Designing a minibinder against a DUF4326 domain-containing protein

This site on a bacterial DUF4326 domain-containing protein poses a mixed chemical problem. It is mostly loops, where positively charged side chains lie among hydrophobic groups and exposed backbone. A binder has to cover the greasy parts while replacing the hydrogen bonds that the polar parts make with water.

Target sequence: MSDTVVVNVRGDGTRRLTGHLYDVSISRPSKWGNPFVIGRDGAREEVIAKYREYILGRPDLLAALPELRGKRLGCWCAPKACHGDVLVELLRGEG

Starting binder, 87 residues: QSFREAFLLIIRNVADFLRSQGVKVSRRQVKRILVKSDDADQAAMLFMERLGISARIASEVHNIIDDIGDKAAKSGLSGFSFKEFAQ

In silico complex, binder last:
């Protein structure tokens, strides 16, 4: 089981928040960013579903997924559901 | 039920939250930042840059934007964009 986790870029409230809150950004403008916007492109669940379809159609990103293994993936949305959950699922081989 | 109402709610709630955190800001300033944003991610970064707020405070601004957008979309108001309200 991969150690890859989604964390908020603000951190989890621990004393380890000094610029080492995450290892890889998955927020825009990162290549891992979600091009779909909550509100504009649907509710949260719909936007996540659109991201799943999007990334499964991006063989360049799929080939790069191992870069994320064992990393803390920084986004603004954690702990709420977001596109980072899709990345974690794909790394586990569940999605 | 309009895109404008959702946007005004975002402005009000963001401004109220920021002021509750000791940030001196007007609704007009909040609007000016939001209309330059493509999404909540960019908005959070712009609020940090222009208001000097911490990532912790900016992440709560991000949550407010996304939560209101999510609720609006669940109510049938999908398709709104901040830049459309700059017009």
């Amino acid at each position: 089981m991969s150690d890859t986790v989604v964390v908020n870029v603000r951190g989890d409230g621990t004393r380890r928040l000094t610029g080492h809150l995450y290892d890889v950004s998955i927020s825009r403008p990162s290549k891992w960013g979600n091009p779909f916007v909550i509100g504009r492109d649907g509710a949260r669940e719909e936007v996540i579903a659109k991201y799943r379809e999007y990334i499964l159609g991006r063989p360049d990103l799929l080939a790069a997924l191992p870069e994320l293994r064992g990393k803390r993936l920084g986004c603004w949305c954690a702990p709420k559901a977001c596109h980072g959950d899709v990345l974690v699922e794909l790394l586990r081989g569940e999605g | 039920q309009s895109f404008r109402e959702a946007f005004l709610l975002i402005i009000r709630n963001v401004a109220d939250f920021l002021r509750s955190q000791g940030v001196k800001v007007s609704r007009r300033q909040v609007k000016r930042i939001l209309v330059k944003s493509d999404d909540a991610d960019q908005a959070a970064m712009l609020f940090m840059e222009r208001l000097g707020i911490s990532a912790r405070i900016a992440s709560e601004v991000h949550n407010i934007i996304d939560d209101i957008g999510d609720k609006a979309a669940k109510s049938g108001l999908s398709g709104f964009s901040f830049k459309e309200f700059a017009q």

Every structure and binding outcome here comes from computation, not experiment. Target residues are labelled as such; all others belong to the binder.

Variant 1. Helix 4 takes aspartate in place of Arg56, leucine in place of Asn63, and tyrosine in place of both Ala73 and Lys74. The first two original residues only graze the target, while Ala73 meets target Gly42 and Ala43, and Lys74 meets the latter. The binder is now predicted to bind far less readily. No reliable pose emerges, so contacts cannot explain the loss.

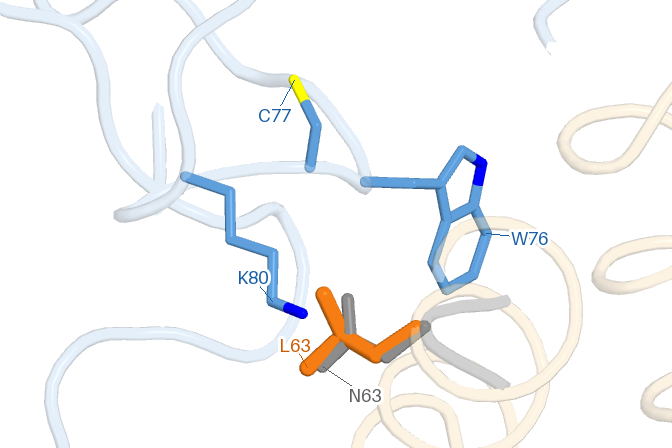
Leucine in place of Asn63, overlaid on the earlier pose near target Trp76, Cys77 and Lys80, with the old side chain gray, the new one orange and target residues blue. Each close-up shows one of several predicted models, with close polar atoms joined by dashes; the text follows the consensus of the predictions, so the two can differ.

Variant 2. Helix 4 takes leucine in place of Ala55 and asparagine in place of Ser59. Both originals touch target Arg10, and the serine also touches target Trp76. With these mutations, predicted affinity rises. Leu55 spans target Val9, Arg10 and Trp76, while Asn59 hydrogen-bonds to target Arg10 and the backbone of target Trp76. Elsewhere, Asp41 gains a hydrogen bond to target Ser27, and Met45 reaches target Trp76. Added burial and polar pairing probably help, and both mutations carry forward.

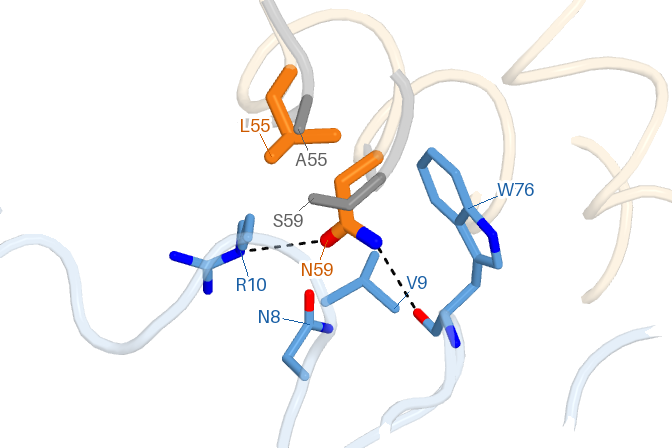
Asparagine in place of Ser59 and leucine in place of Ala55, with target Asn8, Val9, Arg10 and Trp76.

Variant 3. This has methionine in place of Asp41, valine in place of Met48, glutamate in place of Asn59 and asparagine in place of Phe80. The first three originals contact target Trp76, and loop residue Phe80 rests against target Gly39. Predicted affinity is greatly diminished versus the best design so far. Glu59 bonds to target Asn8 but loses the asparagine's hydrogen bonds, Met41 loses target Ser27, and positions 48 and 80 largely disengage. Any of these losses could matter.

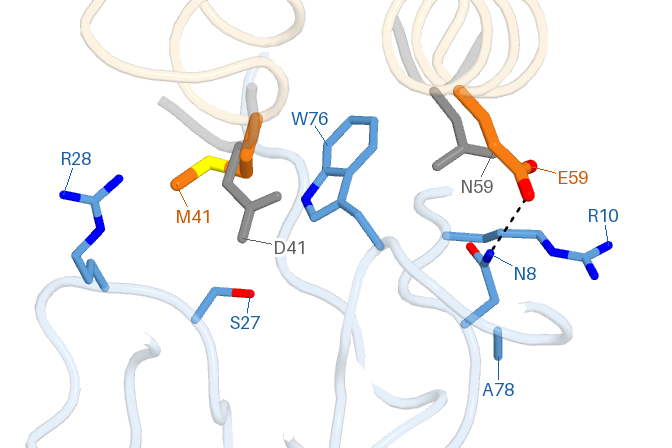
Glutamate in place of Asn59 and methionine in place of Asp41, with target Asn8, Arg10, Ser27 and Trp76.

Variant 4. Isoleucine goes in place of Ala44, on helix 3 against target Trp76, and glutamate in place of Lys74, against target Ala43. This binder is predicted to fall far short of the best design so far. Ile44 still meets the tryptophan, but Asp41 loses target Ser27 and Trp76, and Glu74 hardly reaches the target. The branched isoleucine may crowd its neighbor.

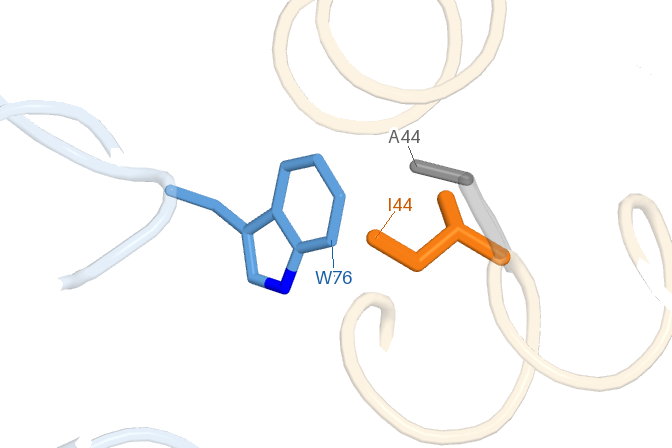
Isoleucine in place of Ala44, with target Trp76.

Variant 5. The mutations are glycine in place of Ala44, lysine in place of Asn59, valine in place of Ala73 and glycine in place of Ser78. The first two originals contact target Trp76; the others lie by target Gly42. Swapping these in leaves a much weaker predicted binder. Gly44 scarcely meets the tryptophan, Lys59 touches only target Asn8, and Gly79 loses its backbone hydrogen bonds. A new salt bridge from Lys74 to target Glu45 apparently cannot compensate.

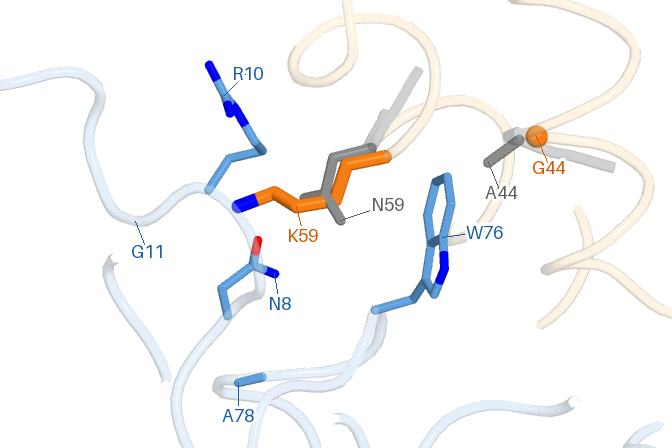
Lysine in place of Asn59 and glycine in place of Ala44, with target Asn8, Arg10 and Trp76.

Variant 6. Valine goes in place of both His62 and Lys74, tryptophan in place of Asp66 and tyrosine in place of Phe80. His62 contacts target Trp76 and Cys77; the others touch target Ala43, Ile38 and Gly39, respectively. This yields a binder expected to grip far less firmly. Its placement is too uncertain to reveal why.

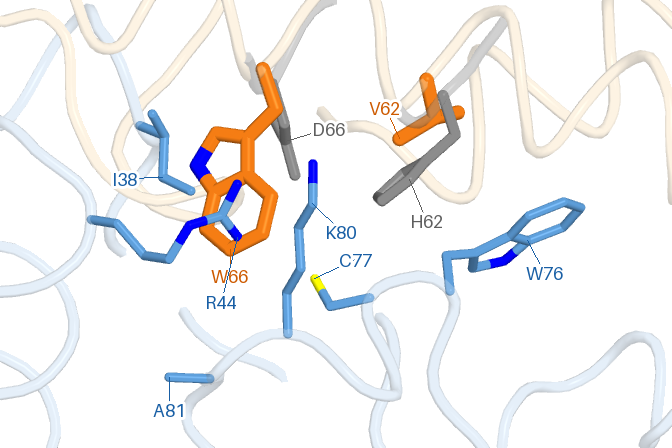
Tryptophan in place of Asp66 and valine in place of His62, overlaid on the earlier pose near target Ile38, Arg44, Trp76 and Cys77.

Variant 7. This has leucine in place of Ala44, glutamine in place of Met45, isoleucine in place of Asn59 and serine in place of Gly79. The first three originals touch target Trp76, while Gly79 pairs backbone to backbone with target Gly39 and Arg40. The modelled binder now binds much less readily. Positions 41, 59 and 79 lose their hydrogen bonds and Gln45 disengages, which probably outweighs new salt bridges to target Arg10 and Arg28.

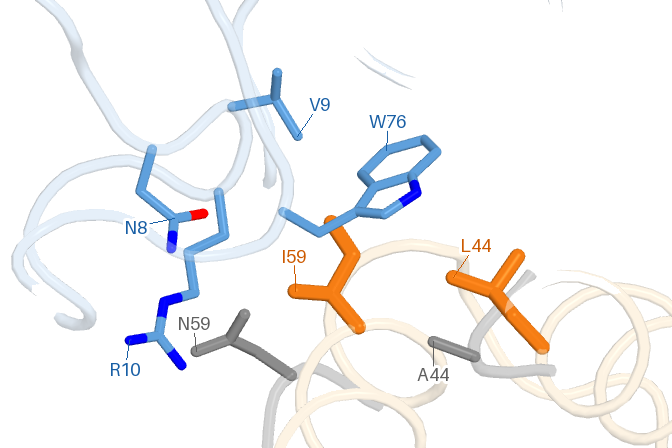
Isoleucine in place of Asn59 and leucine in place of Ala44, with target Arg10 and Trp76.

Variant 8. The mutations are glutamate in place of Asp41, leucine in place of Gly69, methionine in place of Ala72 and lysine in place of Glu84. Asp41 contacts target Ser27 and Trp76; the others make little or no contact. So modified, the binder rises in predicted affinity. Glu41 forms a salt bridge with target Arg28, Leu69 covers target Ile38, and Met72 meets target Gly39, which also gains a backbone bond from Phe80. Lys84 has no steady partner. Longer side chains plausibly close gaps, though none is tested alone. All four carry forward.

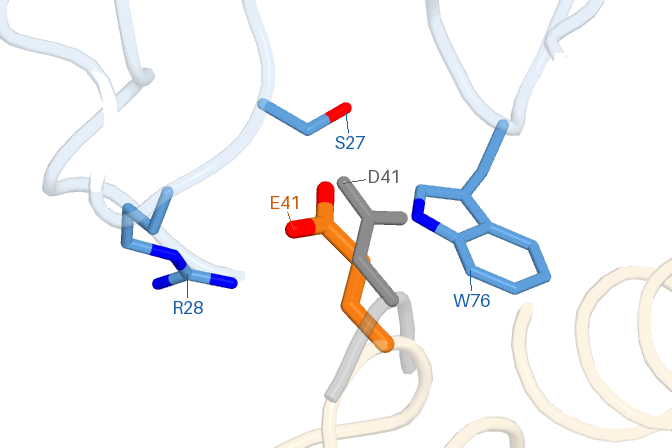
Glutamate in place of Asp41, with target Ser27, Arg28 and Trp76.

Variant 9. Lysine goes in place of Glu41, valine in place of Asn59, isoleucine in place of Asp66 and methionine in place of Ala73. The originals' partners include target Arg28, Arg10, Ile38 and Ala43, respectively. Computed affinity is sharply diminished versus the best design so far. No dependable pose results, so repulsion between Lys41 and target Arg28 remains a guess.

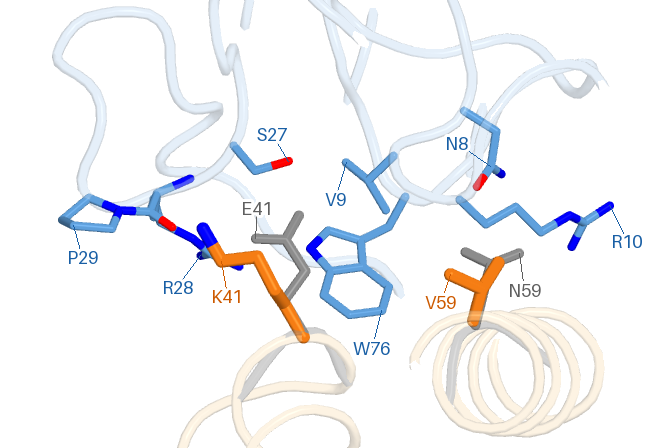
Lysine in place of Glu41 and valine in place of Asn59, overlaid on the earlier pose near target Arg10, Arg28 and Trp76.

Variant 10. Helix 4 takes glutamate in place of Asp66, beside target Ile38, and aspartate in place of Ala73, against target Gly42 and Ala43. This binder is predicted to underperform the best design so far. Glu66 gains a salt bridge to target Arg44, and Asp73 bonds to the backbone of target Ala43. However, Asp73 approaches target Glu46 and Met72 loses its contact, so repulsion and lost packing may dominate.

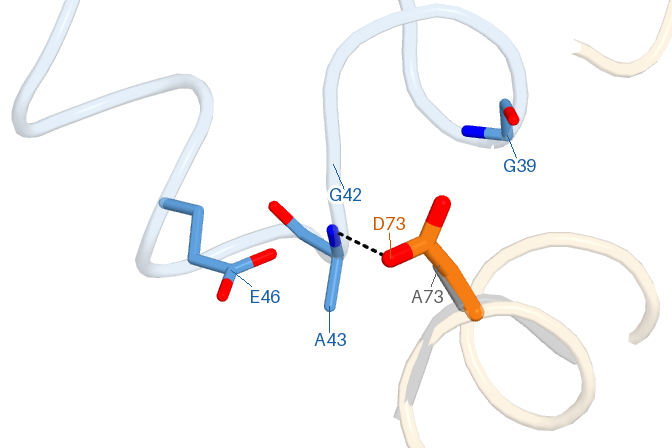
Aspartate in place of Ala73, with target Gly42, Ala43 and Glu46.

Variant 11. Serine goes in place of Asp70, which lies against target Arg44 and bonds to its backbone, and tryptophan in place of Phe80, which pairs with target Gly39. The swap leaves a far weaker binder in the prediction. Ser70 keeps the hydrogen bond without the packing, Trp80 only brushes the target, and Met72 loses target Gly39. A looser fit along this stretch is the likely cost.

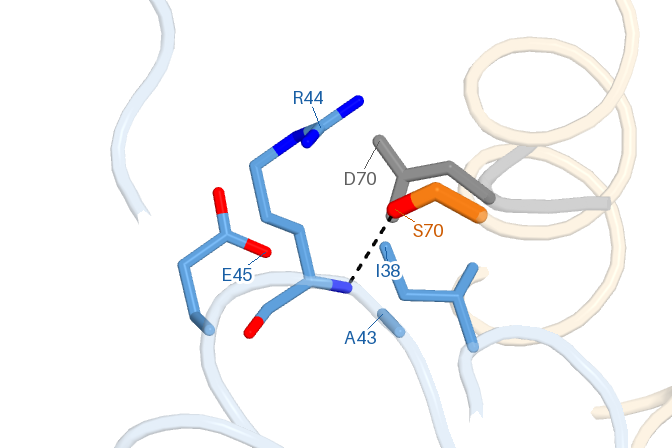
Serine in place of Asp70, with target Ile38, Ala43, Arg44 and Glu45.

Variant 12. Glutamate goes in place of Asp67, which forms salt bridges with target Arg44 and Lys80, and arginine in place of Phe80, on target Gly39. The pair yields a less firm predicted grip. Glu67 retains only the lysine, Asp66 loses target Ile38, and the binder's Arg80 merely skims target Arg40. The longer acid may fit poorly, and arginine may not suit a basic neighbor.

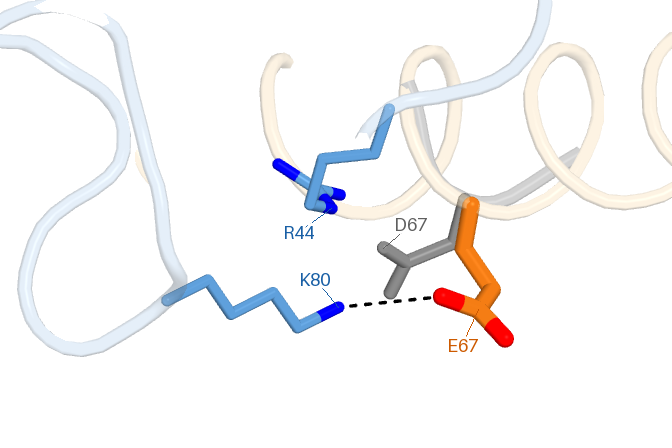
Glutamate in place of Asp67, with target Arg44 and Lys80.

Variant 13. The binder's loop takes alanine in place of Gly79 and tyrosine in place of Phe80, both backbone partners of target Gly39. The binder is now expected to bind less readily. Tyr80 lies against target Gly39 and Arg40, but both positions lose their backbone bonds. Glycine may permit a conformation that this pairing needs.

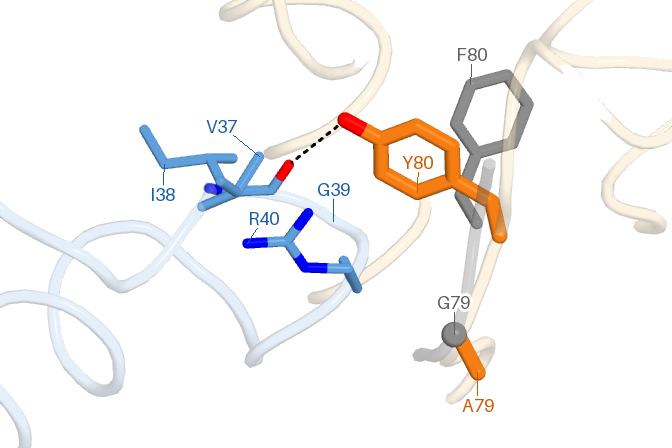
Tyrosine in place of Phe80 and alanine in place of Gly79, with target Gly39 and Arg40.

Variant 14. This has histidine in place of Glu41, tryptophan in place of Leu55, and isoleucine in place of both Ser78 and Asp70. The first two originals touch target Trp76, Ser78 makes only glancing contacts, and Asp70 holds target Arg44. With these mutations, predicted affinity falls steeply. The pose shifts, Trp55 misses target Trp76, and the salt bridges to target Arg28 (from position 41) and Arg44 disappear, as does position 70's hydrogen bond. Added bulk and lost acids may both contribute.

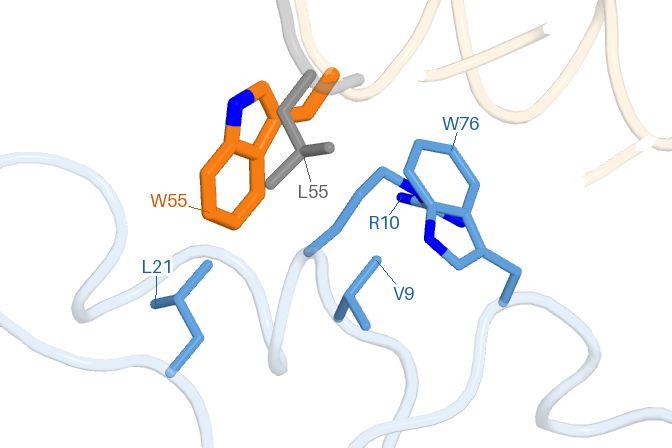
Tryptophan in place of Leu55, with target Val9, Arg10, Leu21 and Trp76.

Variant 15. Isoleucine goes in place of Asp66, against target Ile38, and glutamate in place of Ser78, loosely beside target Gly42. Predicted affinity is roughly retained, and the best design so far stays unchanged. Ile66 keeps the contact, while Glu78 meets target Gly42 but nears the like charge of target Glu46. These positions may tolerate the changes, or the effects may cancel.

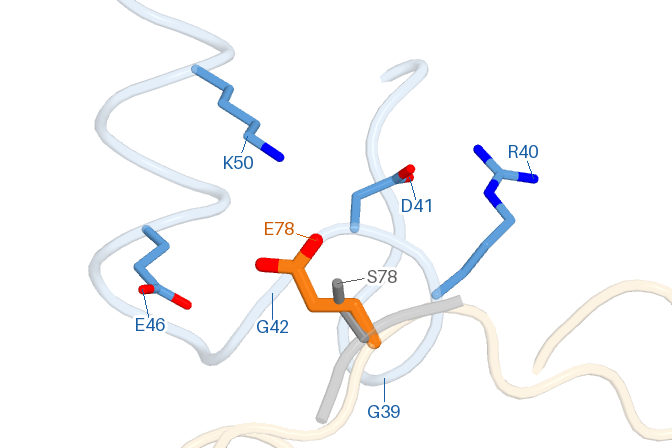
Glutamate in place of Ser78, with target Gly39, Arg40, Gly42 and Glu46.

Variant 16. Aspartate goes in place of Leu55, which spans target Val9, Arg10 and Trp76, and glutamate in place of Asp66, against target Ile38. This binder trails the best design so far in predicted affinity. Asp55 keeps only the arginine contact. Lost hydrophobic packing probably outweighs the salt bridge from Glu66 to target Arg44.

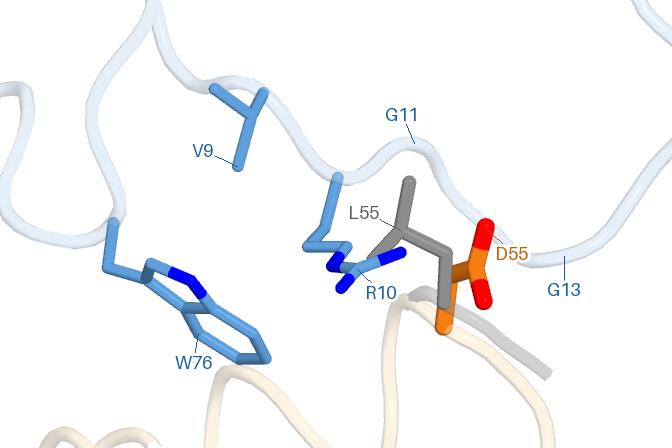
Aspartate in place of Leu55, with target Val9, Arg10 and Trp76.

The overall best is variant 8, predicted to bind far better than the start, with a confidently modelled interface. It combines Leu55 and Asn59 with Glu41, Leu69, Met72 and Lys84.

Final sequence: QSFREAFLLIIRNVADFLRSQGVKVSRRQVKRILVKSDDAEQAAMLFMERLGISLRIANEVHNIIDDILDKMAKSGLSGFSFKKFAQ

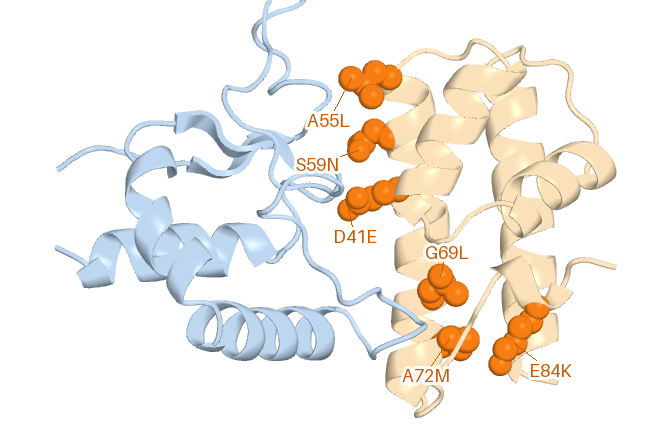
The final complex, with the target pale blue, the binder pale orange and side chains that differ from the start as orange spheres.

Because mutations come in groups, preferences at single positions are inferences. Around target Trp76 and Arg10, the predictions favor a medium-sized hydrophobic residue at binder position 55 and a hydrogen-bonding asparagine at 59, supported by a small Ala44 and by Met45 and His62. They favor acids facing the basic residues: Asp39 and Glu41 at target Arg28, Asp67 at target Arg44 and Lys80, and Asp70 at the backbone of target Arg44. Along target Ile38 to Ala43, they favor nonpolar Leu69 and Met72, a small Ala73, and backbone pairing through Gly79 and Phe80.

They disfavor replacing Asn59, disturbing that backbone pairing, resizing the alanines at 44 and 73, or putting charge or a large ring at 55. An extra salt bridge brings no predicted gain in the variants that give up existing packing or hydrogen bonds without adding new packing in return.